Substitutions in a minibinder designed against a mitomycin resistance protein

The target was a bacterial mitomycin resistance protein: MRKHQRYIQGVVVRLTDIPNVGKRVARDLEIIGIKDPEMLKGKDPLDLYERVCTETRVKQDACLLDVFMAVVDYVNGAPARPWWYYTPERKRSYQLLDET

The starting binder was an 89-residue minibinder: QNNKEAKKKVKKILKELEQIEHKEDSDALIDLMARLTEILEDGSGSDFAKSIGESEYRDFQNEAADHMGDYKKRHKIMRRFLKKLLAAQ

Folding the sequences together gives this model.
Amino acid sequence: MRKHQRYIQGVVVRLTDIPNVGKRVARDLEIIGIKDPEMLKGKDPLDLYERVCTETRVKQDACLLDVFMAVVDYVNGAPARPWWYYTPERKRSYQLLDET
Amino acid sequence: QNNKEAKKKVKKILKELEQIEHKEDSDALIDLMARLTEILEDGSGSDFAKSIGESEYRDFQNEAADHMGDYKKRHKIMRRFLKKLLAAQ
């Protein structure tokens, strides 16, 4: 029916309304103080990733960074894309994550 | 016609997926996910993707993200999605 909501990201009220964000990813965002989609605008995906690693005291799987790249792009107005779309860019930009 | 070509490509991905079930090769698994996306989001494959519905495709993406670091679970998640996709044709 209607798809008008997709370009008004401010109307997306729950973290799990963001594409690629399920229960676990939403919890990771909440752990670092991100409680709603508006708080993701202008954020640096690498900083989000590193903050989750710090707060959980676990070096997270590198795919979490791919998810954060997708999420930040989406809230900044990019089309919804699956997180694995970002894996090549992540590998080019953040090679150190692949060494662990 | 276009669905027939997309179906062949998806069947090839499923066969390759089965070949890596026990490899613990996350890069190979993600490569297969990327190749699937190219098929589904290409103009020729968009009708093929509509047969299963947007919610199933989004659920696959979210579920794979929720089980990052768990190769066996992500492999099973992708295999299940591919089988549903092919069965919906």

All structures and outcomes described here were predicted by a model, and none was measured.

The first mutant, R74Y, scored far below the starting design, which served as the initial template. In binder helix 5, R74 had only grazed target C63 and W83. The tyrosine packed against target W83, and binder M68 reached target V67, but binder M33 lost its own contact with W83. The ring may have gained its place on the tryptophan at the expense of existing packing.

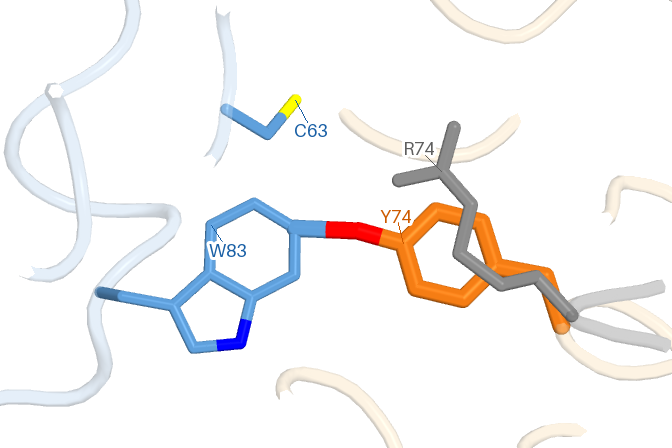
R74Y beside target C63 and W83, with the old side chain in gray, the new one in orange and target residues in blue. Throughout, dashed lines are the polar contacts of just the one model drawn; the text counts only contacts that most of the models share.

M33I, in binder helix 2, was predicted to be strongly damaging. The methionine had rested against target W83 and W84, with a backbone hydrogen bond to W84, whereas isoleucine kept only the packing on W84. A shorter, β-branched side chain probably could not follow the two indole rings as the flexible methionine did.

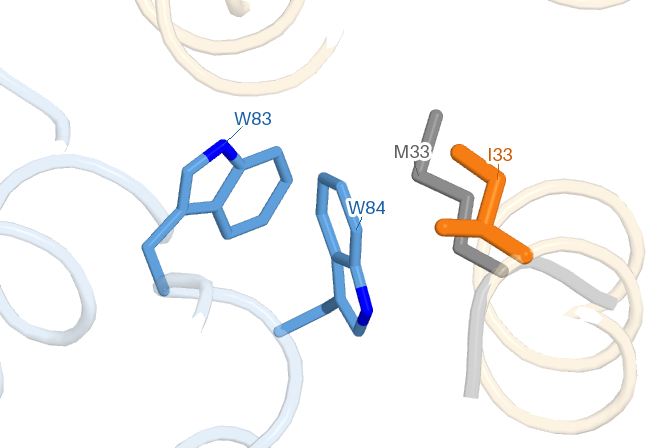
M33I with target W83 and W84.

A65F, in binder helix 4, made the design much less likely to bind, by the model. Alanine had packed only on target W83, while phenylalanine also met R24, V25, C63, L64 and V67. Binder E41 gained a salt bridge to target R81, but binder I30 and M33 both lost target W83, and binder N62 lost its hydrogen bond to the backbone of target N20. These losses suggested that the bulky ring was accommodated by shifting the rest of the interface.

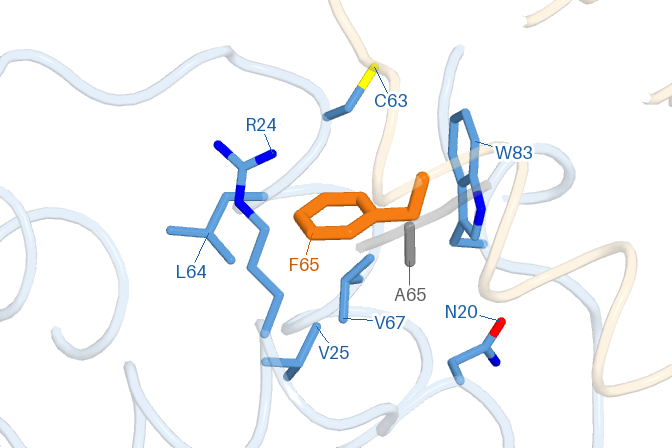
A65F among target N20, R24, V25, C63, L64, V67 and W83.

A mutant combining E41W, D66E and R74T scored far below the template. In helix 4, binder D66 had hydrogen-bonded to the backbone of target K23, R24 and V25. The longer glutamate bonded to G22, K23 and R24 instead, perhaps a poorer position for the carboxylate. In helix 2, W41 replaced a marginal contact at target P82 with packing on target Y85, while T74 in helix 5 made no lasting contact. Binder Q61 also lost its backbone hydrogen bond to target W83. The damage could not be assigned to any one substitution.

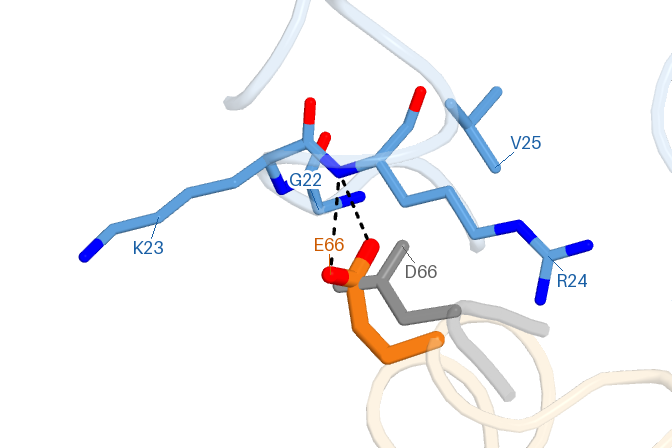
D66E alongside target G22, K23, R24 and V25.

A65I was expected to hurt, though less severely than phenylalanine at the same site. Isoleucine retained the alanine's contact with target W83 and added V25, C63 and V67, while the neighboring binder residue D66 stopped packing on target R24. Both enlargements had now added hydrophobic contacts and still fared worse, which pointed to limited room at binder position 65.

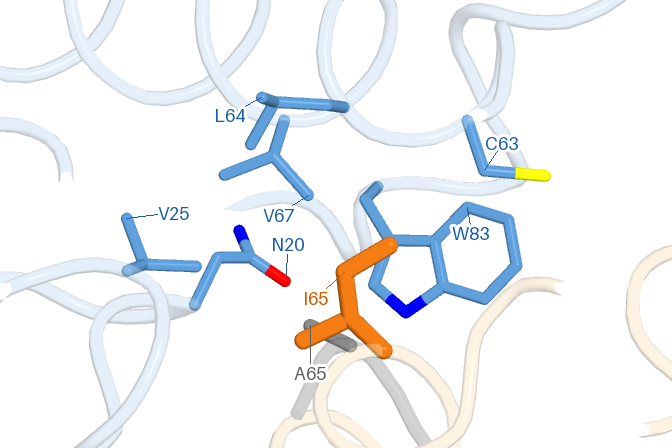
A65I with target N20, V25, C63, L64, V67 and W83.

Q61Y, in binder helix 4, was predicted to be advantageous. Glutamine had packed on target P82 and W84 and made a backbone hydrogen bond to W83. Tyrosine preserved all of this and extended to target P19 and N20, and binder Y57 settled against target P82. Aromatic rings pack well on prolines, so the tyrosine may have helped by spanning these two proline-containing loops of the target. This mutant became the template.

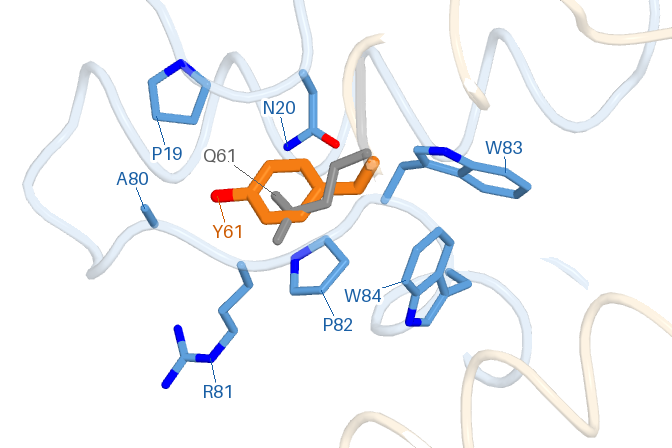
Q61Y with target P19, N20 and the segment from A80 to W84.

The predicted effect of F60I, made on the Q61Y template, was strongly negative. From binder helix 4, the phenylalanine had lain against target W84, which the isoleucine hardly reached. No other contact changed, so the loss of packing between the aromatic rings was the likeliest cause.

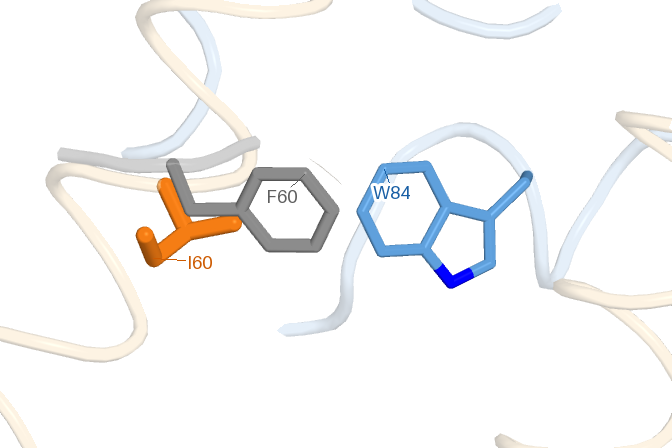
F60I next to target W84.

Together, D27L, Y61I and D66Q were expected to hurt considerably. In binder helix 2, L27 packed on target K91 and T100 but could not replace the aspartate's salt bridge to K91. Binder I61 lacked the tyrosine's contact with target P19, and binder R58 lost that proline too. Binder Q66 still hydrogen-bonded to the target backbone at R24, but no longer at K23 or V25. Removing two well-placed negative charges was a plausible cost, although it was not separated from the loss of the ring.

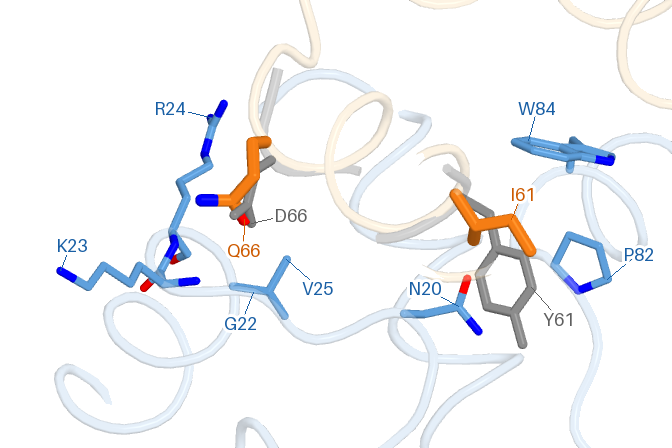
Y61I and D66Q with target N20, G22 to V25, P82 and W84.

The mutant carrying M33G, R58K and Y61R scored far below the template. Binder G33 kept the backbone hydrogen bond to target W84 but had no side chain to lay against either tryptophan. In helix 4, R58 had packed on target P19 and bonded to the backbone of target D17, whereas lysine merely packed on D17. Binder R61 held target P82 and W84 but gave up P19, N20 and the hydrogen bond to W83. Thinner packing and glycine's tendency to destabilize helices could both have contributed.

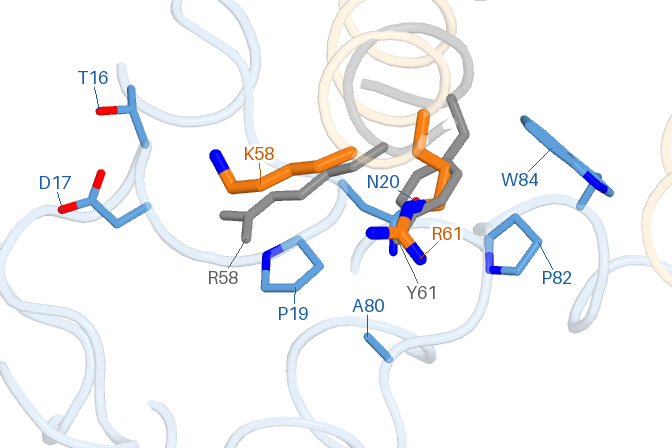
Y61R and R58K with target residues including D17, P19, N20, P82 and W84.

With A65L, D66E and M68F, the model judged the design much less likely to bind. Binder L65 packed on target N20, V25, V67 and W83, which alanine had only brushed in this template. Next to it, E66 lost the aspartate's hydrogen bonds to the target backbone. In the loop after binder helix 4, F68 kept the methionine's contacts with target D61 and C63 but lost L64 and the backbone hydrogen bond to R24. The added bulk at three nearby positions may have pushed this segment out of hydrogen-bonding range.

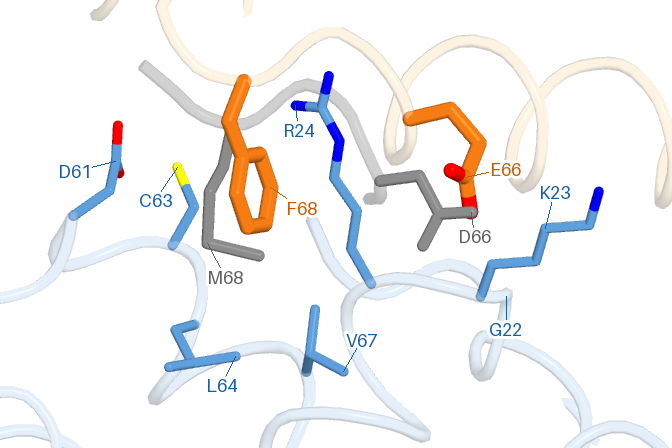
D66E and M68F with target G22, K23, R24, D61, C63, L64 and V67.

The combination of M33F, Y61M and R74Y was predicted to be highly damaging. Binder F33 remained on target W84 but lost W83. Binder M61 lost both target P19 and the backbone hydrogen bond to W83, and binder Y57 left target P82. At binder position 74, tyrosine packed on target W83, as arginine also did in this template. R74Y had already hurt on its own in the starting design, but its share here was unknown.

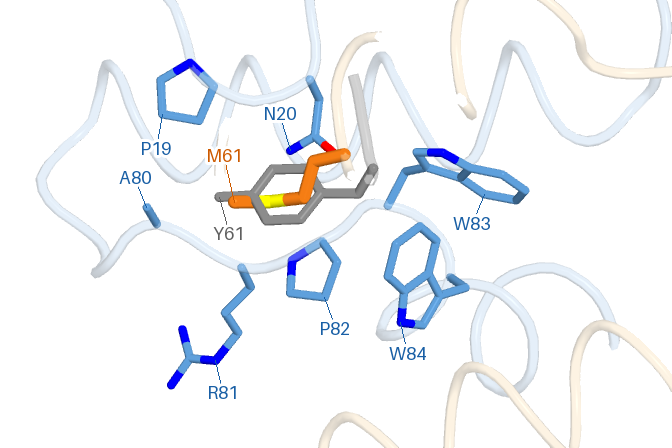
Y61M with target P19, N20 and A80 to W84.

A mutant with T37S, R58Q and M68V scored above the template. In binder helix 2, serine preserved the threonine's hydrogen bond to target W84. Binder Q58 stayed on target P19 without the arginine's bond to target D17. Binder V68 retained the backbone hydrogen bond to target R24 and the packing on C63 and L64, and exchanged target D61 for W83. Elsewhere, binder Y61 gained target R81 but lost its hydrogen bond to W83, and binder A65 packed on target N20 and V67. Binder A64 and G69 lost their respective contacts with target W83 and D61.

The compact valine may have seated the loop better on this hydrophobic patch, but none of the three substitutions was tested alone. All three were carried forward with Q61Y as the new template.

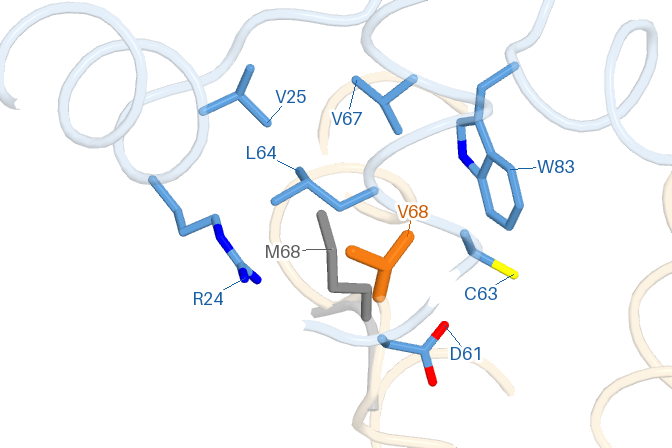
M68V among target R24, V25, D61, C63, L64, V67 and W83.

F60V had a negative predicted effect. Where phenylalanine had packed on target W84, valine made no persistent contact with the target, and renewed packing of binder A64 on target W83 did not compensate. As with isoleucine, a short aliphatic side chain appeared unable to cover the distance spanned by the ring.

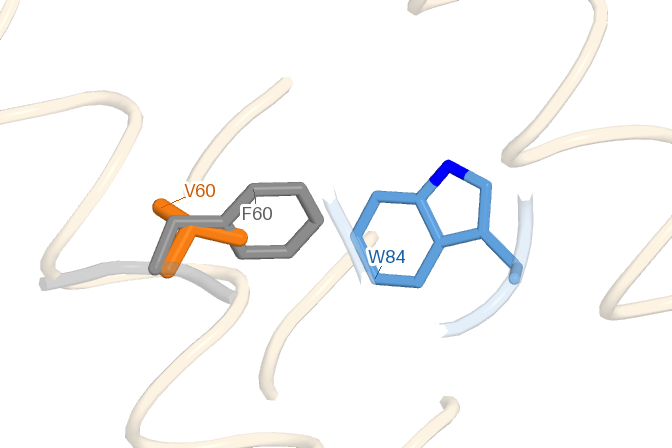
F60V and target W84.

Introducing D27W, M33W and V68W together was expected to hurt badly. Binder W27 lay against target K91 without the former salt bridge, and binder W33 added target W83 to its contact with W84. Binder W68 left target C63 and W83, spreading onto R24, V25, D28 and D61 and hydrogen-bonding to target Q60. Binder N62 and A65 lost packing on target N20 and V67, respectively. The missing charge pair or crowding at the loop may have outweighed the new contacts.

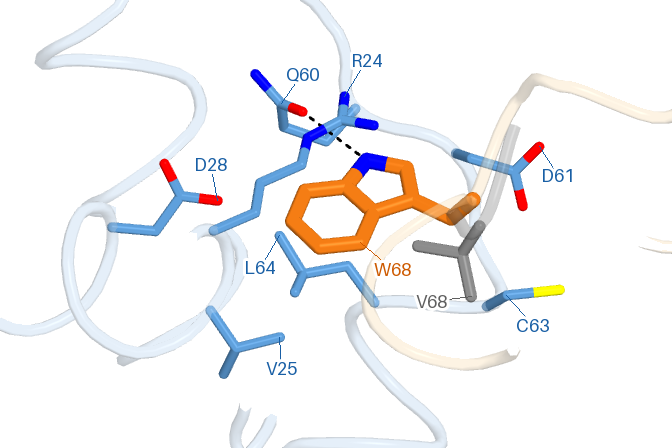
V68W with target R24, V25, D28, Q60, D61, C63 and L64.

The reversion Y61Q was predicted to be tolerated, scoring about level with the template. Glutamine kept target P82 and W84 and relinquished P19, N20 and R81. Binder Y57 lost target P82 and binder A65 lost target N20, while binder N62 and A64 gained target V21 and W83, respectively. The earlier advantage of tyrosine thus seemed to depend on the surrounding sequence, for reasons the contacts did not make clear. The template retained Y61.

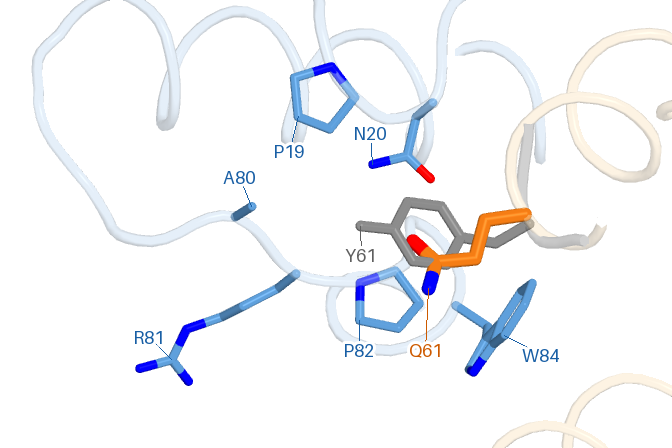
Y61Q with target P19, N20, A80, R81, P82 and W84.

D66P left the design far less likely to bind, according to the model. The aspartate had hydrogen-bonded along the target backbone from G22 to V25, where a helix begins, whereas proline only packed on V25. Binder A65 also lost target N20 and V67, and binder V68 lost target C63. The first turn of a helix exposes amide groups that suit a carboxylate, so D66 probably acted as a cap. Proline could not fill that role and may also have distorted the binder's own helix.

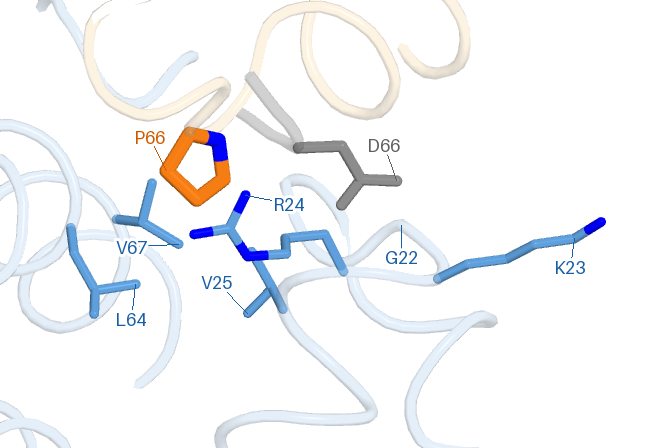
D66P with target G22 to V25, L64 and V67.

V68I was predicted to be roughly neutral. Isoleucine kept the valine's backbone hydrogen bond to target R24 and its packing on C63, L64 and W83, and added target D61 and V67. Meanwhile, binder A65 lost target N20, and binder D66 lost its bond to the backbone of target G22. The site seemed to accept one more carbon without benefiting from it, and valine was kept.

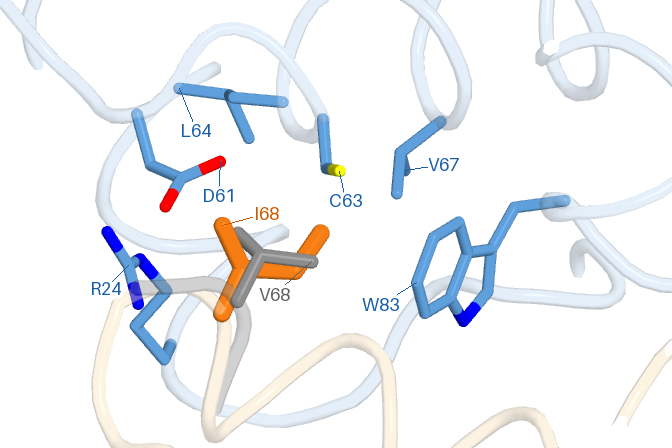
V68I with target R24, D61, C63, L64, V67 and W83.

The best design overall carried T37S, R58Q, Q61Y and M68V, scored above the starting design and had a confidently predicted interface. Its sequence was: QNNKEAKKKVKKILKELEQIEHKEDSDALIDLMARLSEILEDGSGSDFAKSIGESEYQDFYNEAADHVGDYKKRHKIMRRFLKKLLAAQ

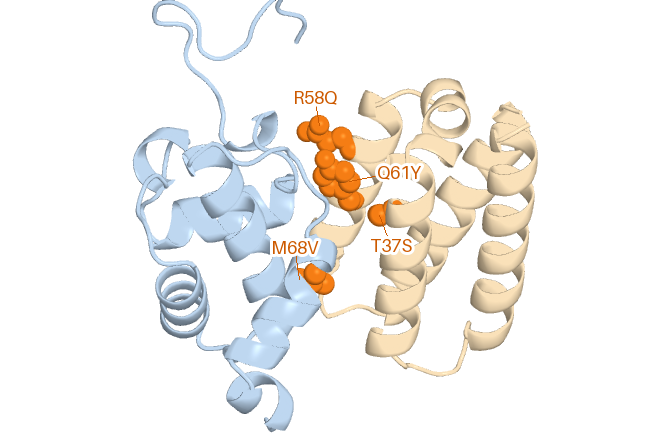
The final complex, with the target in pale blue, the binder in pale orange and the side chains changed by T37S, R58Q, Q61Y and M68V as orange spheres.

Taken together, the predictions favored a binder that covered target W83 and W84 and presented a carboxylate to the target backbone from G22 to V25. Single substitutions gave the clearest support for a flexible methionine at binder position 33, an aromatic ring at 60, a small residue at 65 and aspartate at 66. The best design also had an acid at 27 paired with target K91, a small hydroxyl side chain at 37 bonded to target W84, and glutamine at 58 on target P19, although these positions were varied only in combination. Binder I30, on target W83 and T87, and binder N62, on target N20, contributed contacts but were never substituted. In the final background, the model accepted tyrosine or glutamine at binder position 61 and valine or isoleucine at 68.

The predictions disfavored enlarging binder A65, replacing M33 or F60 with β-branched residues, and placing tyrosine at 74. Every mutant that removed D66 scored far below its template, including the combinations that kept the charge as glutamate. Additional contacts alone were a poor guide to predicted binding, since bulky side chains often gained them while existing packing or hydrogen bonds were lost.